Interviewer: The target is an integrase from Enterobacterales, possibly just one domain of it: MKLSQLEAGMTVWSLSRSKMGNTTIKTVTLHSVVIQEVHDNHVIARWNGNAPRRFGETAISGWKKDKPILIRDRSGSARLATREEKAQILKTE

The starting nanobody, numbered sequentially along its chain, is: DVQLQASGGGSVQAGGSLRLSCVASQNISSFKTTGWYRQVPGSQRERVALIIGGGYYEAGSVEGRFTISRDNAKNSIYLQMNNLKPEDSAVYYCRADSSRSYWGQGTQVTVSS

Modelled complex:
């Protein structure tokens, strides 16, 4: 996201990529980010419910407005849903 | 026409477990998406867990507590529900999607504190 899109009280989502334990298997993790204050070049926010911290534009650029949809396999590894999978999951009738 | 028969609901104490089953009238391997939804009276039906794209999706509210599985030989979809909480009380519906969507009749889950 961009700093100009953020408002106090907004919840956005931090996406991280990592390896699962002692493996080459990669996974994706999400953490909630609750915006408290918006300043000219940074925000004060609660990352994953932690104490409020300062975050600059580099961190903000990686945040997602909507909670990403994850698909997991039997190992517990997570990936982002494809556009088609997301549409199918969000389909209402 | 596809029929889905849900079962396994009941009443349990908080922290308890239940296993839901859904049996399809035809081969479930032909469906793109299969899974479980739930509805509390006065609210919209919400997604709980789905089998999709060679993997699975689960709602954040049930993450780590519920496990969805499928047995193609038995044409069945299961939801193992552990560490149940009062907020999990709802009617649980199985659903299968192909060119159209099919719903089971629902099974009541009631969790007492």
């Amino acid at each position: 996201m961009k700093l100009s899109q953020l408002e106090a009280g907004m919840t956005v989502w931090s996406l991280s990529r990592s390896k699962m334990g002692n493996t080459t298997i990669k996974t994706v993790t999400l953490h909630s980010v609750v915006i408290q204050e918006v300043h000219d070049n940074h925000v004060i926010a609660r990352w994953n419910g932690n104490a409020p911290r300062r975050f600059g534009e580099t961190a903000i650029s990686g945040w997602k407005k909507d909670k990403p949809i994850l698909i997991r396999d039997r190992s517990g590894s997570a990936r982002l849903a494809t556009r088609e999978e997301k549409a199918q999951i969000l389909k209402t009738e | 026409d596809v029929q889905l028969q849900a079962s396994g609901g009941g009443s349990v104490q908080a922290g308890g477990s239940l296993r839901l089953s859904c049996v399809a009238s035809q081969n479930i391997s032909s469906f793109k998406t299969t899974g479980w939804y739930r509805q509390v009276p006065g609210s919209q039906r919400e997604r709980v867990a789905l089998i999709i794209g060679g993997g699975y999706y689960e709602a954040g509210s049930v993450e780590g507590r519920f496990t969805i599985s499928r047995d193609n030989a038995k044409n069945s979809i299961y939801l193992q529900m552990n560490n149940l909480k009062p907020e999990d009380s709802a009617v649980y519906y199985c659903r299968a999607d192909s060119s159209r969507s099919y719903w089971g009749q629902g099974t009541q889950v009631t969790v007492s504190s």

Designer: All the structures and binding effects here come from computation, not measurement.

Interviewer: The first step is T33→L in the nanobody's CDR1, where threonine only grazes target Q88. Does it weaken predicted binding?

Designer: No, it strengthens it, and this becomes the current lead. Leucine packs against target Q88 and I89, probably because its longer nonpolar side chain reaches surface that threonine cannot. Binder Y37 and R95 gain hydrogen bonds to the target backbone, while binder R47 loses one.

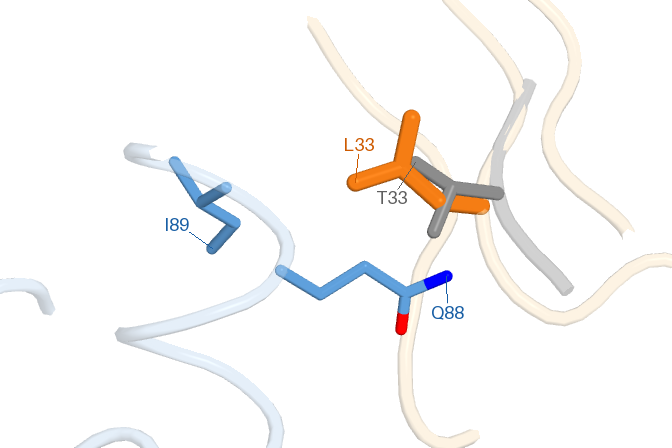
T33→L beside target Q88 and I89, with the old side chain gray, the new one orange and target residues blue. Only one of the repeated predictions is pictured each time, with dashes for its possible hydrogen bonds; the discussion ignores those that don't recur across predictions.

Interviewer: Binder I52, in CDR2, rests against target E85 and I89. Binder R95, in CDR3, hydrogen-bonds to the backbone of target Q88 and I89, but lies near the like charge of target K91. What happens with I52→K/R95→Y?

Designer: Predicted binding gets much weaker, and the nanobody cannot be placed reliably. Lysine may bring charge into a nonpolar contact, and tyrosine may fail to replace arginine's hydrogen bonds. Either could be responsible.

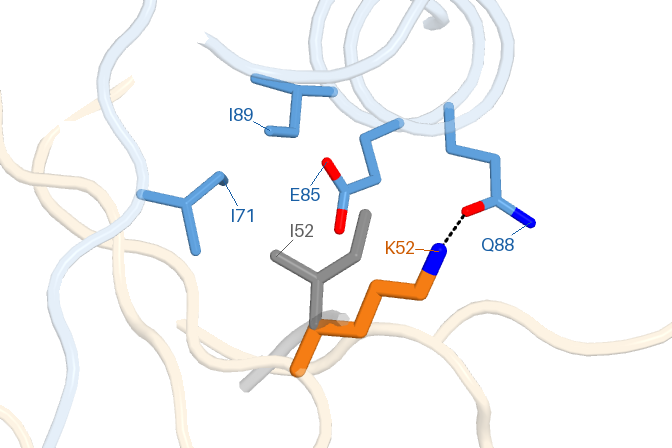
I52→K with target I71, E85, Q88 and I89.

Interviewer: Neither G54 in CDR2 nor S98 in CDR3 touches the target consistently. Which way does binding move for G54→D/S98→D?

Designer: Upward in the prediction, so both changes join the current lead. D54 still has no lasting contact, and D98 just brushes target Q88 and K91. Elsewhere, binder R47 forms a salt bridge with target E93, binder I52 reaches target I71, and binder S99's backbone bonds to K91, though two other hydrogen bonds go. Negative charge near K91 may help, but neither aspartate can be credited alone.

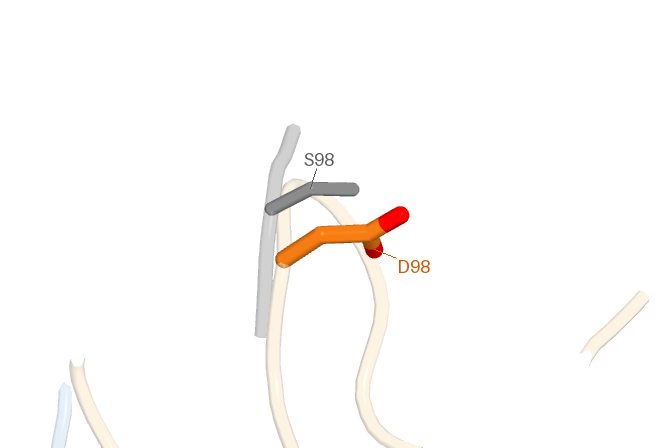
S98→D, with no target residue close enough to be drawn.

Interviewer: Y56 in CDR2 packs against target R72, and their backbones share a hydrogen bond. S99 in CDR3 has that backbone bond to target K91. Does Y56→L/S99→L weaken binding?

Designer: Yes, it is predicted to. Both backbone bonds survive, but L56 does not pack against R72, and the new contacts with target E93 and I71 disappear. A flat aromatic ring may suit arginine better than leucine does, although L99 could also contribute.

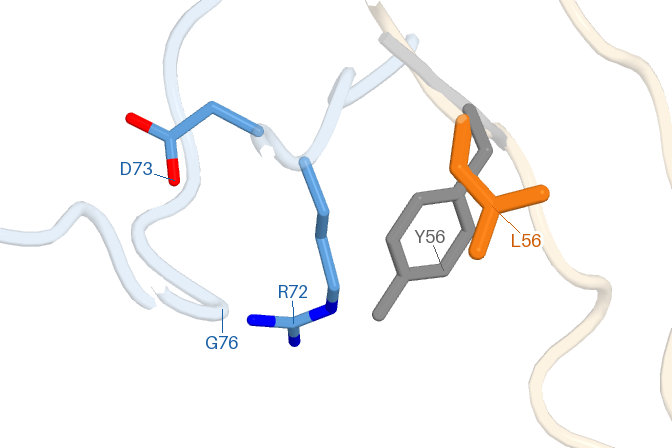
Y56→L with target R72, D73 and G76.

Interviewer: Next to Y56, with its ring on target R72, binder Y57 leans on target I69. What happens if we go with Y56→F/Y57→S?

Designer: Predicted binding is roughly unchanged, and the current lead stays. Phenylalanine keeps both interactions with R72, suggesting that the tyrosine hydroxyl is dispensable. S57 trades packing on I69 for a hydrogen bond to the backbone of target L70. Gains and losses elsewhere may cancel out.

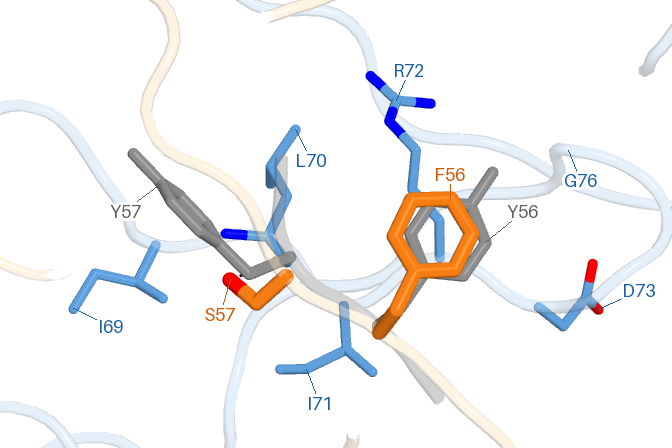
Y56→F/Y57→S with target I69, L70, I71 and R72.

Interviewer: In CDR3, S99 bonds to target K91 through its backbone and S101 sits against target T92. For S99→D/S101→T, what is the direction of any change?

Designer: There is no real shift in the prediction, so neither is kept. Threonine touches T92 as serine does, fitting a conservative swap. D99 loses the backbone bond and only skims K91, despite their opposite charges.

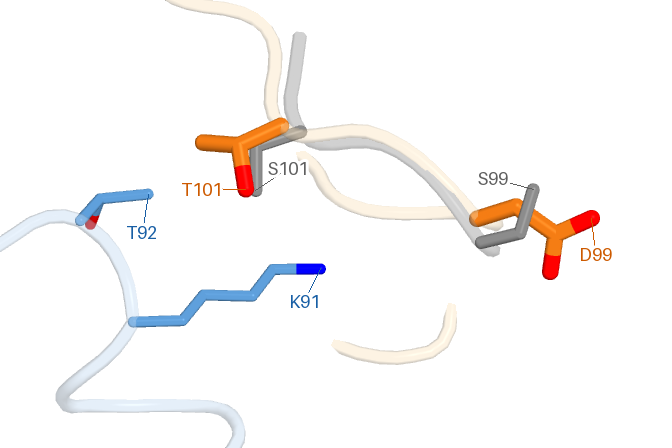
S99→D/S101→T with target K91 and T92.

Interviewer: Binder L33 covers target Q88 and I89, while binder D98 lightly touches target Q88 and K91. Does reverting them, L33→T/D98→S, weaken binding?

Designer: Yes, in the model it does. Threonine hydrogen-bonds to Q88 and packs against it but misses I89, and S98 has no consistent contact. The salt bridge to target E93 also goes. Losing nonpolar cover over I89 is a plausible cause, though two things change together.

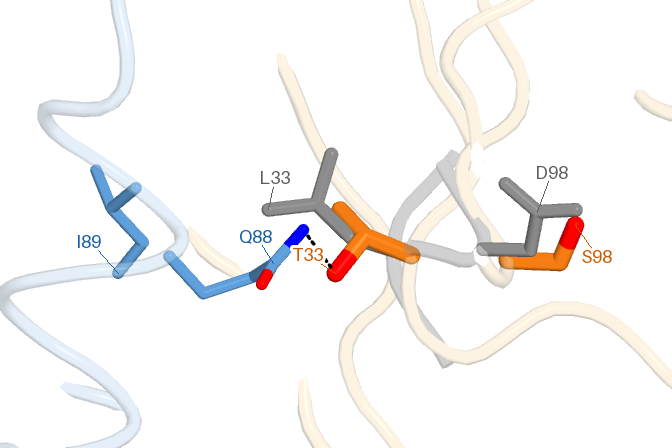
L33→T/D98→S with target Q88 and I89.

Interviewer: What happens with L33→S alone, replacing that same leucine on target Q88 and I89?

Designer: Binding is expected to get weaker. Serine also hydrogen-bonds to Q88 and leaves I89, while binder I52 loses target I71 and E85. This step isolates position 33, and suggests that a small polar side chain's hydrogen bond does not make up for leucine's packing.

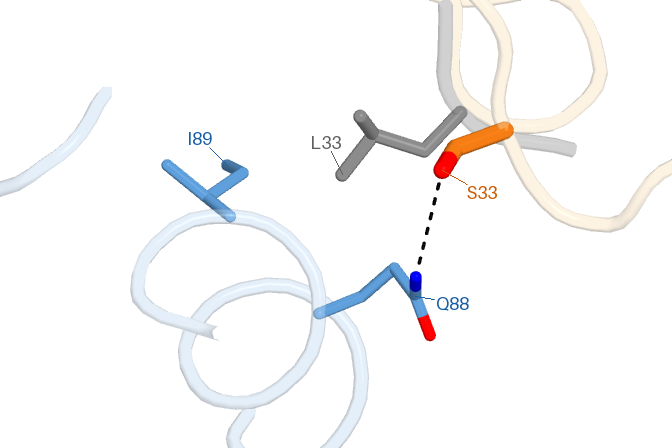
L33→S with target Q88 and I89.

Interviewer: In CDR2, L50 packs against target I89, and Y56 holds target R72 by ring and backbone. Which way does L50→S/Y56→R move binding?

Designer: Downward: predicted binding deteriorates. Serine hardly reaches I89. Arginine keeps the backbone bond to R72 but loses the packing, and puts a positive charge beside another. Either change could account for the decline.

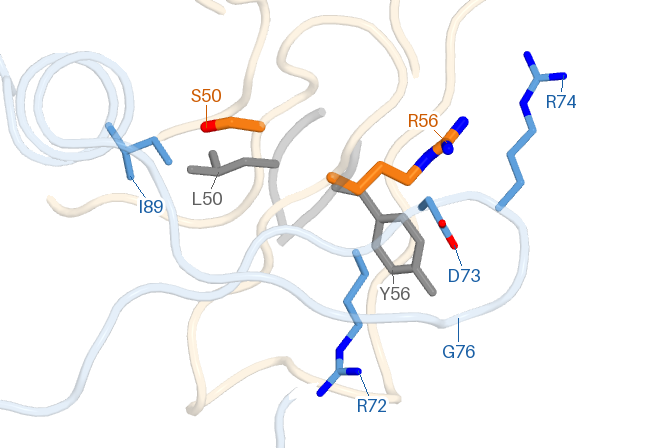
L50→S/Y56→R with target R72, D73, R74 and I89.

Interviewer: Does Y56→M/S99→G weaken binding? It replaces the ring on target R72 and the serine whose backbone bonds to target K91.

Designer: Yes, according to the prediction. Methionine keeps only the backbone bond to R72, so a flexible nonpolar chain seems a poor substitute for a ring. Glycine loses the bond to K91, perhaps by loosening CDR3. The two effects cannot be separated.

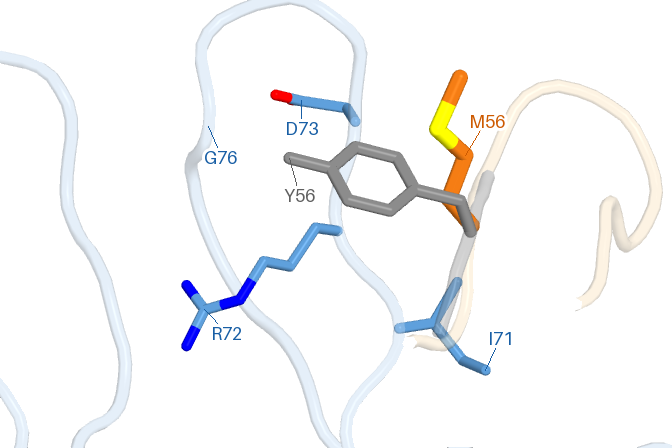
Y56→M with target I71, R72, D73 and G76.

Interviewer: G55 in CDR2 makes faint contact with target I71 and R72, right beside Y56 and its hold on R72. What happens with G55→F/Y56→I?

Designer: Predicted binding falls sharply, with no dependable bound arrangement. Phenylalanine may be too bulky for the glycine's place, while isoleucine removes the ring next door. Both might disturb the backbone pairing with R72.

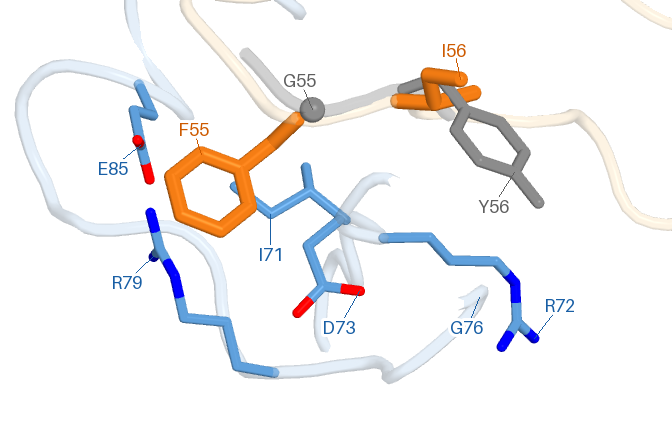
G55→F/Y56→I with target I71, R72, D73, R79 and E85.

Interviewer: E58 in CDR2 has no persistent target contact, and S99 has its backbone bond to target K91. For E58→L/S99→E, which direction does binding take?

Designer: Upward: modelled binding improves, and this is now the current lead. L58 still makes no regular contact, and E99 keeps the backbone bond. Binder R47 gains packing on target I69, and binder E63 forms a salt bridge with target R72. The contacts at the changed positions don't explain the gain, so it may be indirect.

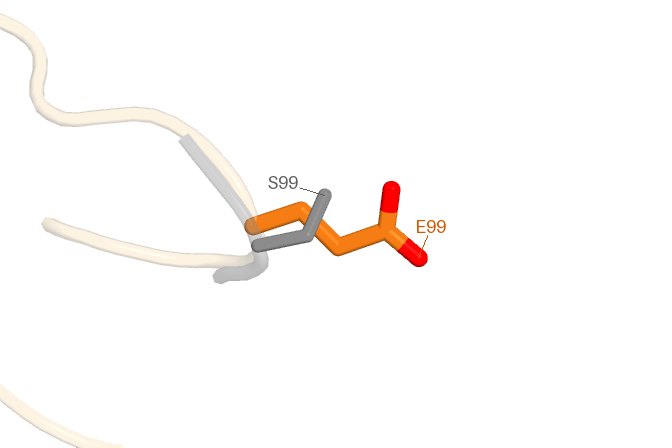
S99→E, with no target residue near enough to be drawn.

Interviewer: Does G55→W on its own weaken binding? That glycine just grazes target I71 and R72.

Designer: Yes, greatly, in the prediction, and no convincing complex emerges. Here position 55 alone is responsible. There is probably no room for a large side chain, or the loop needs a backbone shape that glycine adopts most easily.

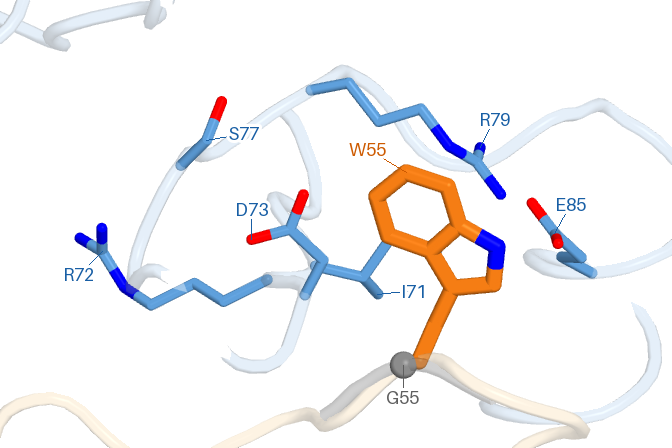
G55→W with target I71, R72, D73, R79 and E85.

Interviewer: What happens with L33→N/Y56→R, replacing the leucine on target Q88 and I89 and the tyrosine on target R72?

Designer: Binding is predicted to get far weaker, and the model finds no trustworthy placement. Asparagine makes a nonpolar contact polar, and arginine faces a like charge. Disturbing both patches at once may leave too little to anchor the nanobody.

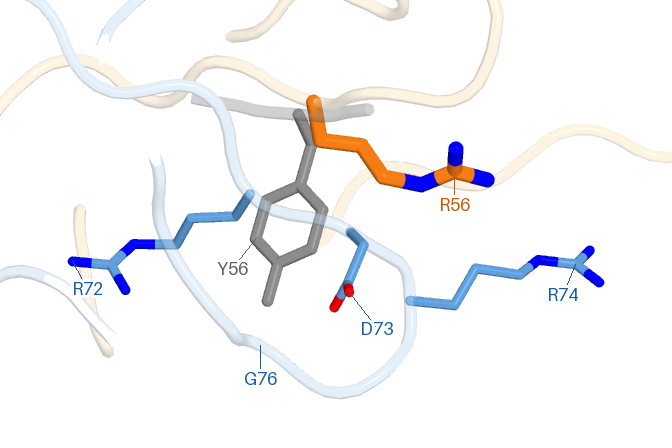
Y56→R with target R72, D73, R74 and G76.

Interviewer: Binder I52 packs against target I71, E85 and I89, and binder D98 brushes target Q88 and K91. Which way does I52→L/D98→S move binding?

Designer: Neither way, computationally, and the current lead stands. Leucine retains E85 and I89 but loses I71, while serine just touches K91. A similar nonpolar side chain appears acceptable at 52, and the charge at 98 seems dispensable in this setting.

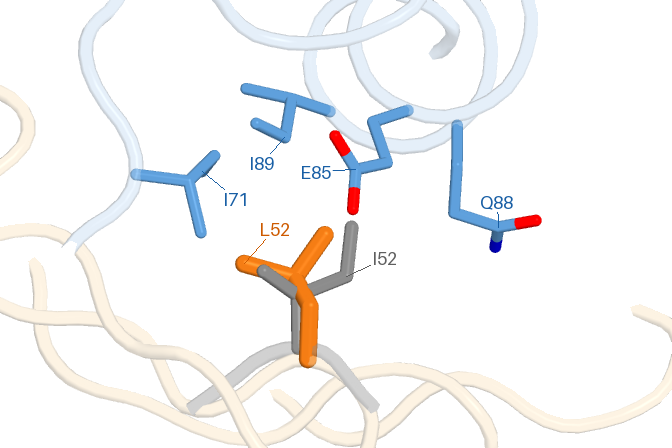
I52→L with target I71, E85, Q88 and I89.

Interviewer: Binder L33 lies against target Q88 and I89, whereas binder L58 has no stable contact. Does L33→I/L58→E weaken binding?

Designer: Yes, by a large predicted margin. Yet isoleucine still packs against both residues, and E58 stays out of steady contact. Binder R47 loses target I69, and binder D97 loses a salt bridge to target K91. Isoleucine's branching near the backbone or the restored charge might shift the fit, but the contacts don't readily explain so large a drop.

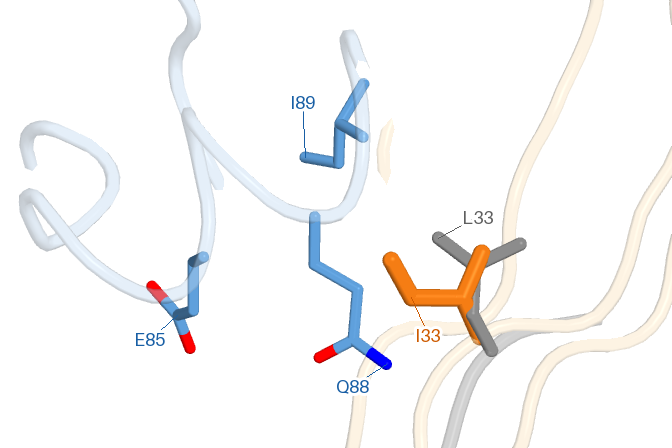
L33→I with target E85, Q88 and I89.

Interviewer: What happens with L50→N/G55→L, at the leucine against target I89 and the glycine skimming target I71 and R72?

Designer: Predicted binding gets much weaker, with no credible docking position. Asparagine removes a nonpolar partner for I89, and leucine adds bulk at 55, where tryptophan alone is enough to disrupt the model. Both may contribute.

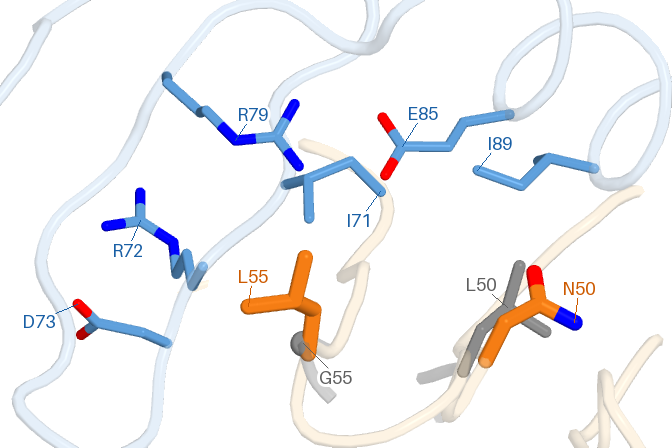
L50→N/G55→L with target I71, R72, E85 and I89.

Interviewer: Which design comes out best overall?

Designer: The current lead, carrying T33→L/G54→D/E58→L/S98→D/S99→E. Its predicted binding is far better than the starting nanobody's, with moderate confidence in the interface. Its sequence is: DVQLQASGGGSVQAGGSLRLSCVASQNISSFKLTGWYRQVPGSQRERVALIIGDGYYLAGSVEGRFTISRDNAKNSIYLQMNNLKPEDSAVYYCRADDERSYWGQGTQVTVSS

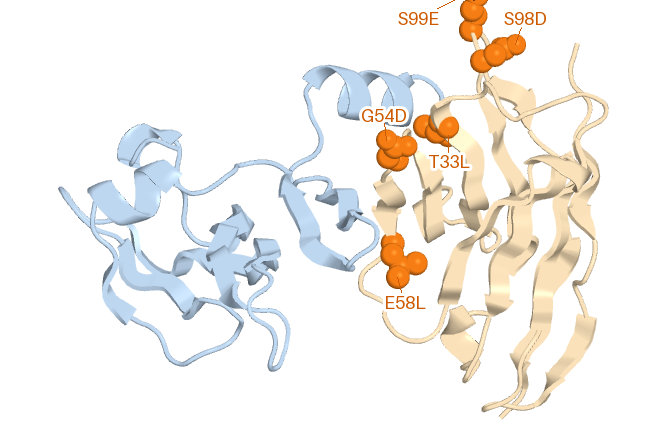
The whole final complex, with the target pale blue, the binder pale orange and the side chains that differ from the start as orange spheres.

Interviewer: What does this target want from a binder?

Designer: The predictions favor nonpolar side chains around the helix bearing target I89: leucine at binder 33 and 50, and isoleucine or leucine at 52. At target R72, they favor an aromatic ring at binder 56 alongside the backbone pairing, with glycine at 55.

Polar contacts surround these patches in the final model. Binder R95 hydrogen-bonds to the backbone of target Q88 and I89, and binder R47, E63 and D97 form salt bridges with target E93, R72 and K91, respectively. Binder 57, 98 and 101 look more tolerant, while L58 and E99 are supported only as a pair.

The predictions argue most directly against bulk at 55 and a small polar residue at 33. Evidence from paired changes also discourages losing the ring at 56 or putting polar or charged side chains at 50 and 52.